# Shaping a nanobody against an MgtE N domain protein

The target is an MgtE intracellular N domain-containing protein from Ectothiorhodospira, or possibly one domain of it.

Target sequence: MTRIINHMGRLMNQVLRTLESPARPPAESYPVAEAIRRGDFGSARLNFLKLPRQSQIRMLQTMDQSAIRRLTLGLPDTTLAHLCAQGPAPLGKTIVGALPEGRRRGVSLMCEQHRRQHS

Starting nanobody (VHH): QVQLQESGGGTVQPGGSLKLSCSAAPEIASSIKAMGWFRQAPGQEREFVAGIRSNFGVTYYADSVKGRFTISRDNAMNAVYLQMNSVKAEDTAVYYCAARVRWSLPLREEDFDYWGQGTQVTVSS

The target site is mostly helical, taking in residues from Ser29 to Arg37, Met59 to Ile68 and Pro90 to Thr94, along with a loop bearing Pro22 and Pro25. Numbering is sequential along each chain and follows no antibody scheme. Every structure and outcome here reflects a computed view of the interface, not a laboratory measurement.

## The CDR3 loop

The first variant combines p.Leu107Asn and p.Arg108Phe in the binder's CDR3. The starting design, which serves as the current lead, cannot be placed reliably on the target, so neither original residue has assignable contacts. The variant's predicted affinity is lower. Its placement is also uncertain, leaving the decline unexplained.

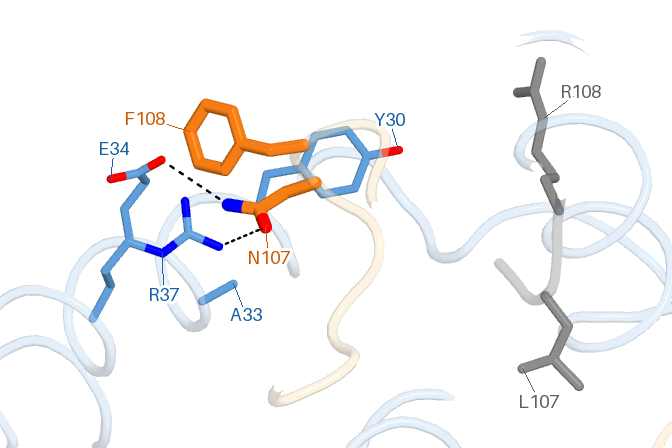
Binder mutations p.Leu107Asn and p.Arg108Phe, with the old binder overlaid on the new pose, old side chains gray, new ones orange, and target Tyr30, Ala33, Glu34 and Arg37 blue. Dashes in these pictures mark polar contacts in a single prediction; the description keeps to bonds found in a majority of the models.

The mutation p.Leu105Asn puts a polar amide in place of another leucine with undefined partners. Once it is in the sequence, affinity is predicted to be lower. No dependable pose emerges to show why, and the starting design stays.

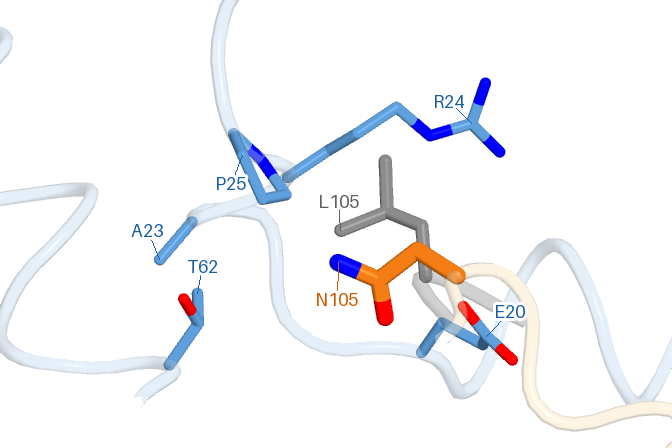
Binder p.Leu105Asn near target Ala23, Pro25 and Thr62, with the old binder overlaid on the new pose.

Next, p.Pro106Gly replaces a rigid proline whose contacts are likewise unknown. Were the binder to take it on, the predicted result would be an improvement in binding. The nanobody now has a defined pose, with Gly106 just grazing target Pro25. So light a contact suggests that the benefit comes from freeing the backbone of proline's constraint. This variant becomes the current lead.

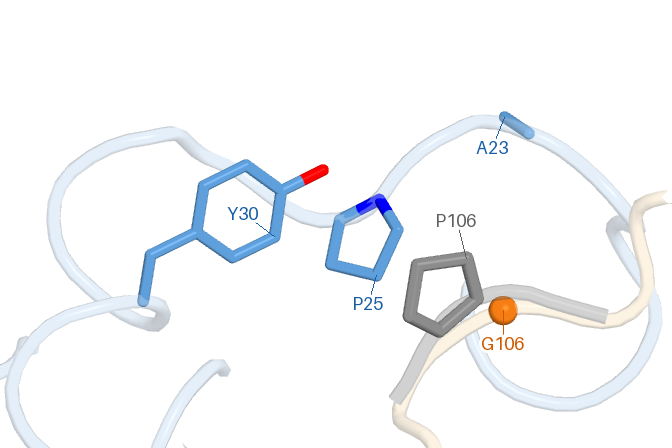
Binder p.Pro106Gly beside target Ala23, Pro25 and Tyr30.

## Around target Gln61, Thr62 and Pro25

The pair p.Val58Ile and p.Ser104Thr adds a methyl group to each of two binder residues. Val58, in CDR2, rests against target Gln61, while Ser104 brushes target Thr62. Predicted affinity is lower than that of the current lead. Ile58 still meets Gln61, but Thr104 has no lasting contact. The extra bulk may fit poorly, though neither mutation can be singled out.

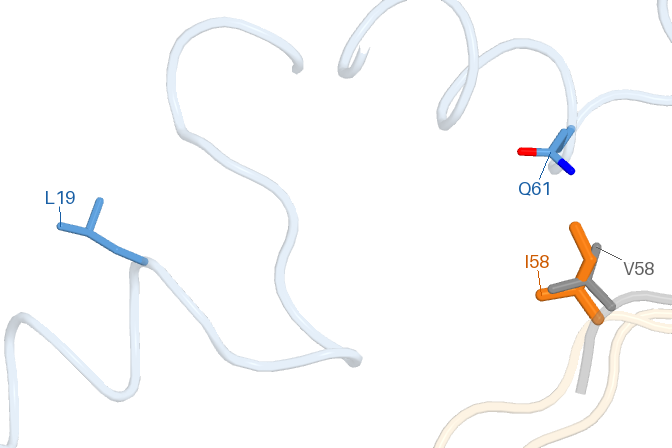
Binder p.Val58Ile with target Leu19 and Gln61.

Another variant joins p.Gly106Phe with p.Glu109Pro. Gly106 only skims target Pro25, and Glu109 has no regular partner on the target. Once both mutations are in the sequence, affinity is expected to be higher, and both pass into the current lead. Phe106 lies against target Pro25 and Tyr30, while Pro109 makes no steady contact. Aromatic rings pack well with proline and tyrosine, which plausibly explains the gain, but Pro109 could also help by shaping the loop.

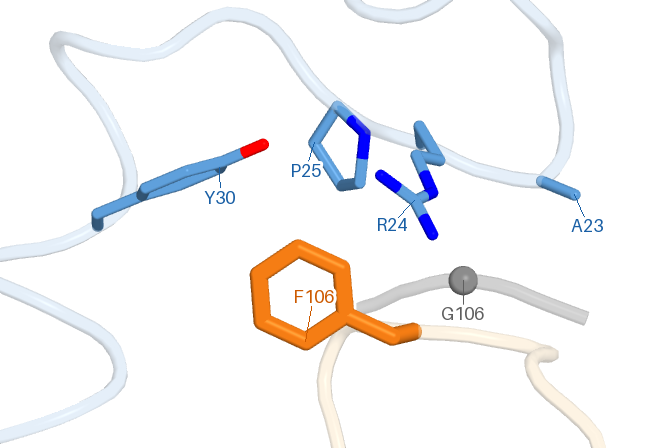
Binder p.Gly106Phe with target Ala23, Arg24, Pro25 and Tyr30.

The mutation p.Leu105Gln alters a leucine now nestled among target Pro25, Ser29, Tyr30, Ala33 and Met59. Were the binder to adopt it, the predicted result would be a large loss of binding. The variant no longer has a reliable pose. This largely nonpolar patch probably cannot repay an amide for the water it must shed, a reading that also fits the earlier asparagine.

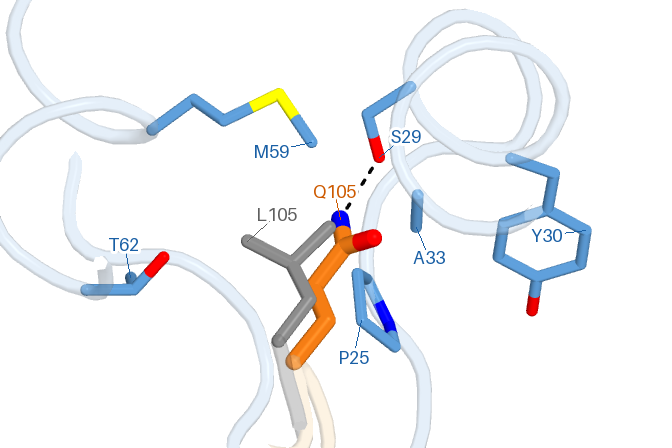
Binder p.Leu105Gln among target Pro25, Ser29, Tyr30, Ala33 and Met59.

With p.Phe106Tyr, a hydroxyl is added to the ring that touches target Pro25 and Tyr30. This variant's modelled affinity is lower than the current lead's. Tyr106 keeps the same partners, so the contacts do not explain the difference. The hydroxyl may be costly to shield from water here.

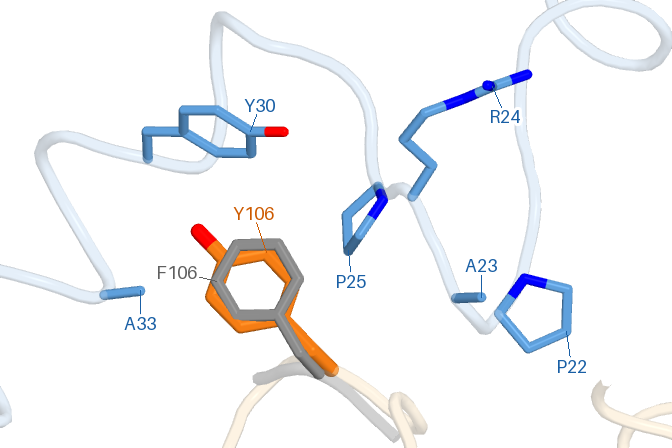
Binder p.Phe106Tyr near target Pro22, Pro25, Tyr30 and Ala33.

## The CDR2 loop

The mutation p.Phe56Gly removes a binder ring that sits against target Gln61, Ile68, Pro90, Leu91 and Thr94. Once it is in the sequence, affinity is predicted to be far lower. The binder cannot be placed with confidence, suggesting that Phe56 is a hydrophobic anchor between target helices. Glycine may also loosen the loop.

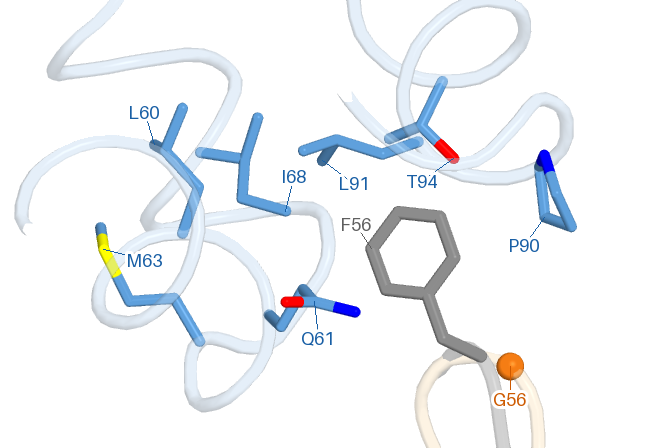
Binder p.Phe56Gly among target Gln61, Ile68, Pro90, Leu91 and Thr94.

The pair p.Arg53His and p.Phe56His changes that same ring along with Arg53, which leans on target Thr62. Were the binder to take on both, a large loss of binding would be expected. Again there is no trustworthy pose. Histidine is aromatic but smaller and more polar than phenylalanine, so it may fill the site poorly, although the change at position 53 could share the blame.

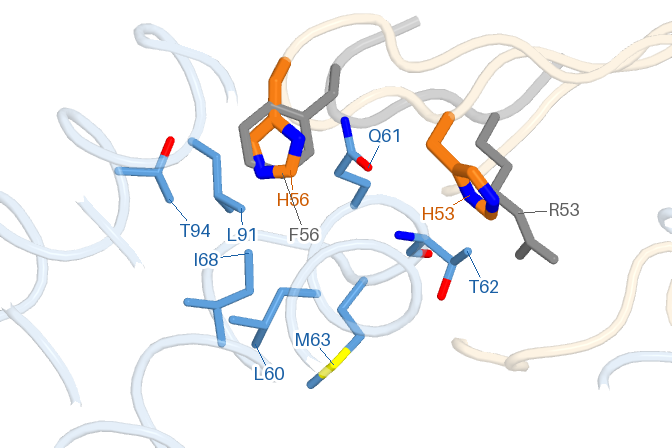
Binder p.Arg53His and p.Phe56His with target Gln61, Thr62, Ile68, Leu91 and Thr94.

The single mutation p.Arg53Gly strips away the side chain touching target Thr62. Predicted affinity is lower than that of the current lead. Gly53 has no persistent contact, and binder Tyr60 also loses its packing against target Pro22. The arginine therefore seems to help seat neighboring parts of CDR2.

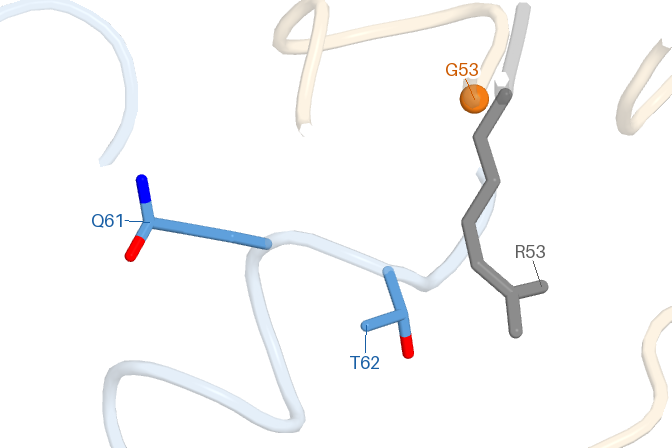
Binder p.Arg53Gly beside target Gln61 and Thr62.

## CDR3 and the neighboring loops

The mutation p.Arg100Gln removes a positive charge from a CDR3 position with no steady hold on the target. Once it is in the sequence, affinity is predicted to be far higher, and the variant becomes the current lead. Gln100 makes no steady contact either, but binder Arg102 now packs against target Arg37, despite their like charges, and binder Trp103 gains a backbone hydrogen bond to that residue. The effect is probably indirect: glutamine may let the loop settle differently, or ease its approach to a positively charged patch.

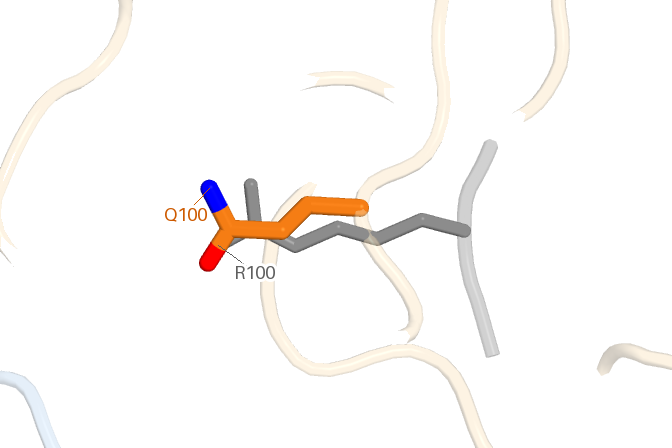
Binder p.Arg100Gln, with no target residue near enough to be drawn.

The next variant combines p.Arg102Asn with p.Phe106Tyr. Arg102 lies along target Arg37 and hydrogen bonds to its backbone, while Phe106 touches target Ser21, Pro25 and Tyr30. Were the binder to adopt the pair, the computed result would be a loss of binding. Asn102 has no stable contact, and Tyr106 trades Ser21 for target Thr18. Losing the Arg37 contact may matter, but tyrosine was already unfavorable alone, so the cost of Asn102 is uncertain.

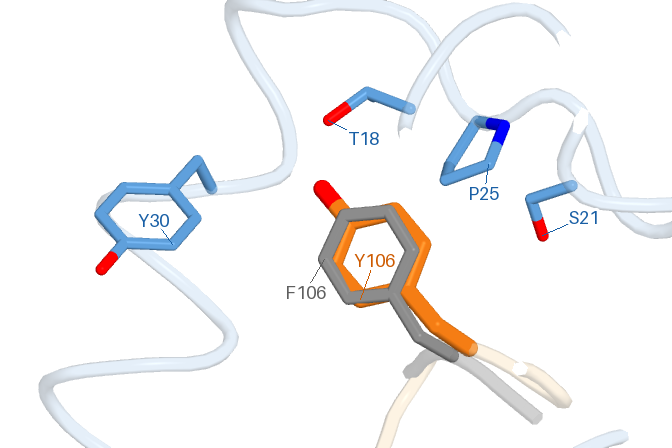
Binder p.Phe106Tyr with target Thr18, Ser21, Pro25 and Tyr30.

In CDR2, p.Tyr60Leu replaces a ring that covers target Pro22 and Ala23. Predicted affinity is similar to that of the current lead, which keeps its tyrosine. Leu60 still reaches Pro22 but not Ala23, suggesting that nonpolar contact with the proline is enough here.

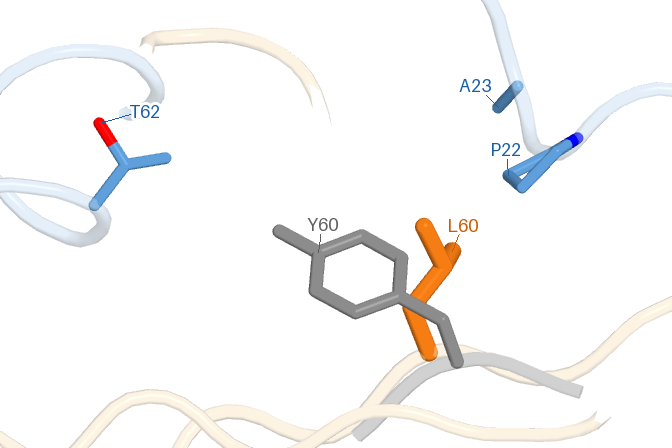
Binder p.Tyr60Leu near target Pro22, Ala23 and Thr62.

The mutation p.Leu105Phe enlarges a side chain that, in this lead, meets target Pro25, Ser29, Ala33 and Met59. Once it is in the sequence, affinity is expected to be lower. Phe105 keeps those partners and adds target Thr62, while binder Phe106 gains target Ala33. However, binder Trp103 exchanges a hydrogen bond to Thr62 for packing, and binder Arg102 no longer packs against target Arg37. The larger ring probably displaces its neighbors, showing that more contact need not mean a better fit.

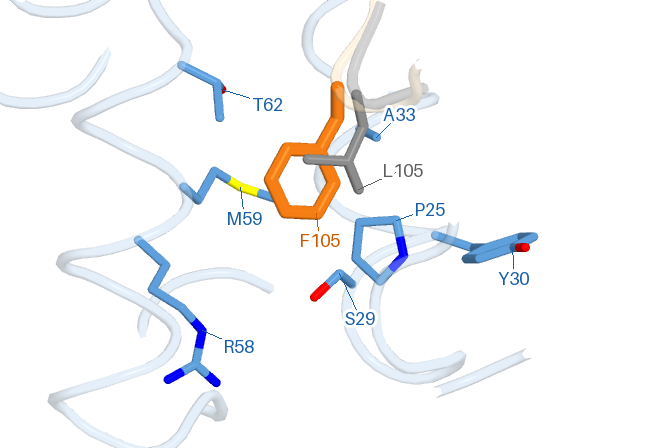
Binder p.Leu105Phe among target Pro25, Ser29, Ala33, Met59 and Thr62.

The pair p.Leu107Pro and p.Glu110Leu changes a leucine resting on target Pro22 and a glutamate with no consistent target partner. Were the binder to take on both, the predicted result would be a large loss of binding. Neither new residue holds the target, and binder Arg102 loses its packing against target Arg37. Proline may distort CDR3, but the loss of the glutamate could also contribute.

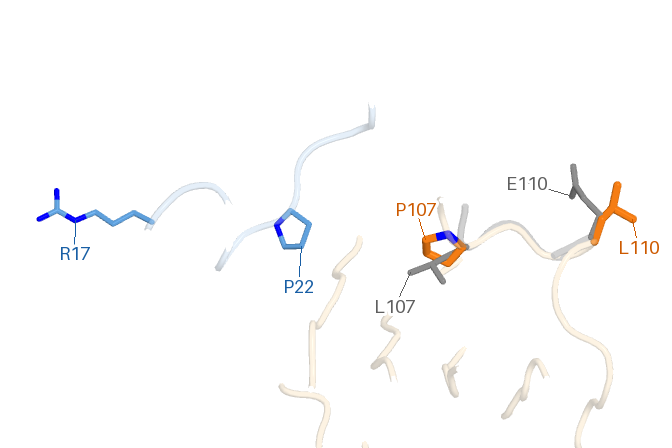
Binder p.Leu107Pro and p.Glu110Leu with target Arg17 and Pro22.

In CDR1, p.Lys33Asp reverses the charge of a lysine that packs against target Asp64 and forms a salt bridge with it. Predicted affinity is lower than that of the current lead. Asp33 remains against Asp64, so repulsion has probably replaced attraction.

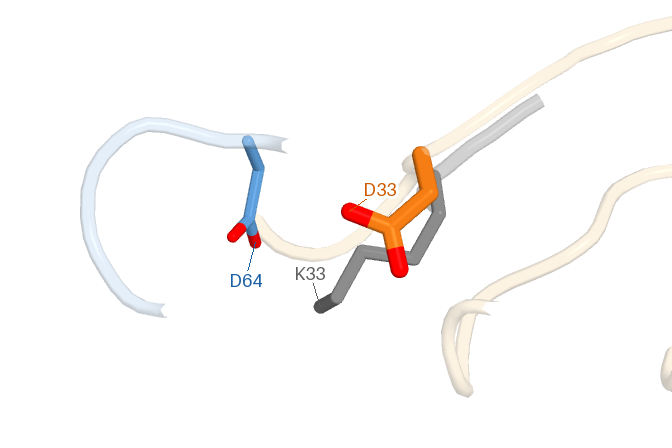
Binder p.Lys33Asp beside target Asp64.

## The interface as a whole

The best design carries p.Arg100Gln, p.Pro106Phe (reached by way of glycine) and p.Glu109Pro. It is predicted to bind far better than the starting nanobody, and its interface is modelled with confidence.

Final sequence: QVQLQESGGGTVQPGGSLKLSCSAAPEIASSIKAMGWFRQAPGQEREFVAGIRSNFGVTYYADSVKGRFTISRDNAMNAVYLQMNSVKAEDTAVYYCAAQVRWSLFLRPEDFDYWGQGTQVTVSS

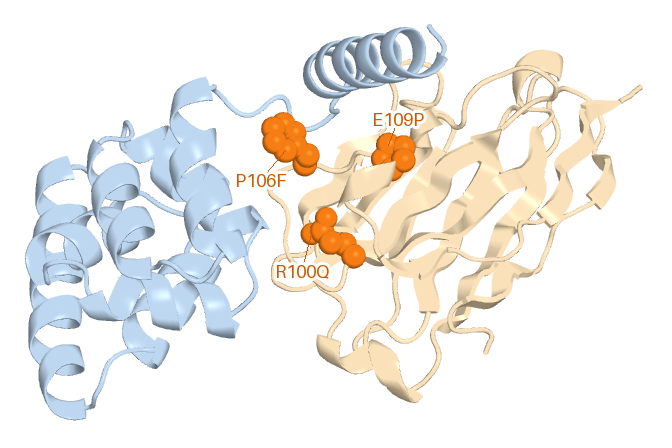
The whole final complex, with the target pale blue, the binder pale orange and side chains that differ from the start as orange spheres.

The predictions favor a binder with hydrophobic anchors in both CDR2 and CDR3: Phe56 against target Ile68, Pro90 and Leu91, and Leu105 against target Pro25, Ala33 and Met59. Phenylalanine at binder position 106 extends the packing to target Tyr30. Binder Phe48, Leu107 and either tyrosine or leucine at position 60 cover target Pro22. Binder Trp103 packs against target Ala33, Ile36, Arg37 and Met63 and hydrogen bonds to Thr62, though no variant tests it or Phe48.

Around this core, the predictions favor a positive binder residue at 33 facing target Asp64, arginine at 53, and neutral glutamine over arginine at 100. Support for binder Arg102 and Pro109 is less direct, since each position was changed only as part of a pair. The predictions argue against polar or bulkier side chains at 105, proline or tyrosine at 106, removing the ring at 56, a negative charge at 33, and the combination of Pro107 with Leu110.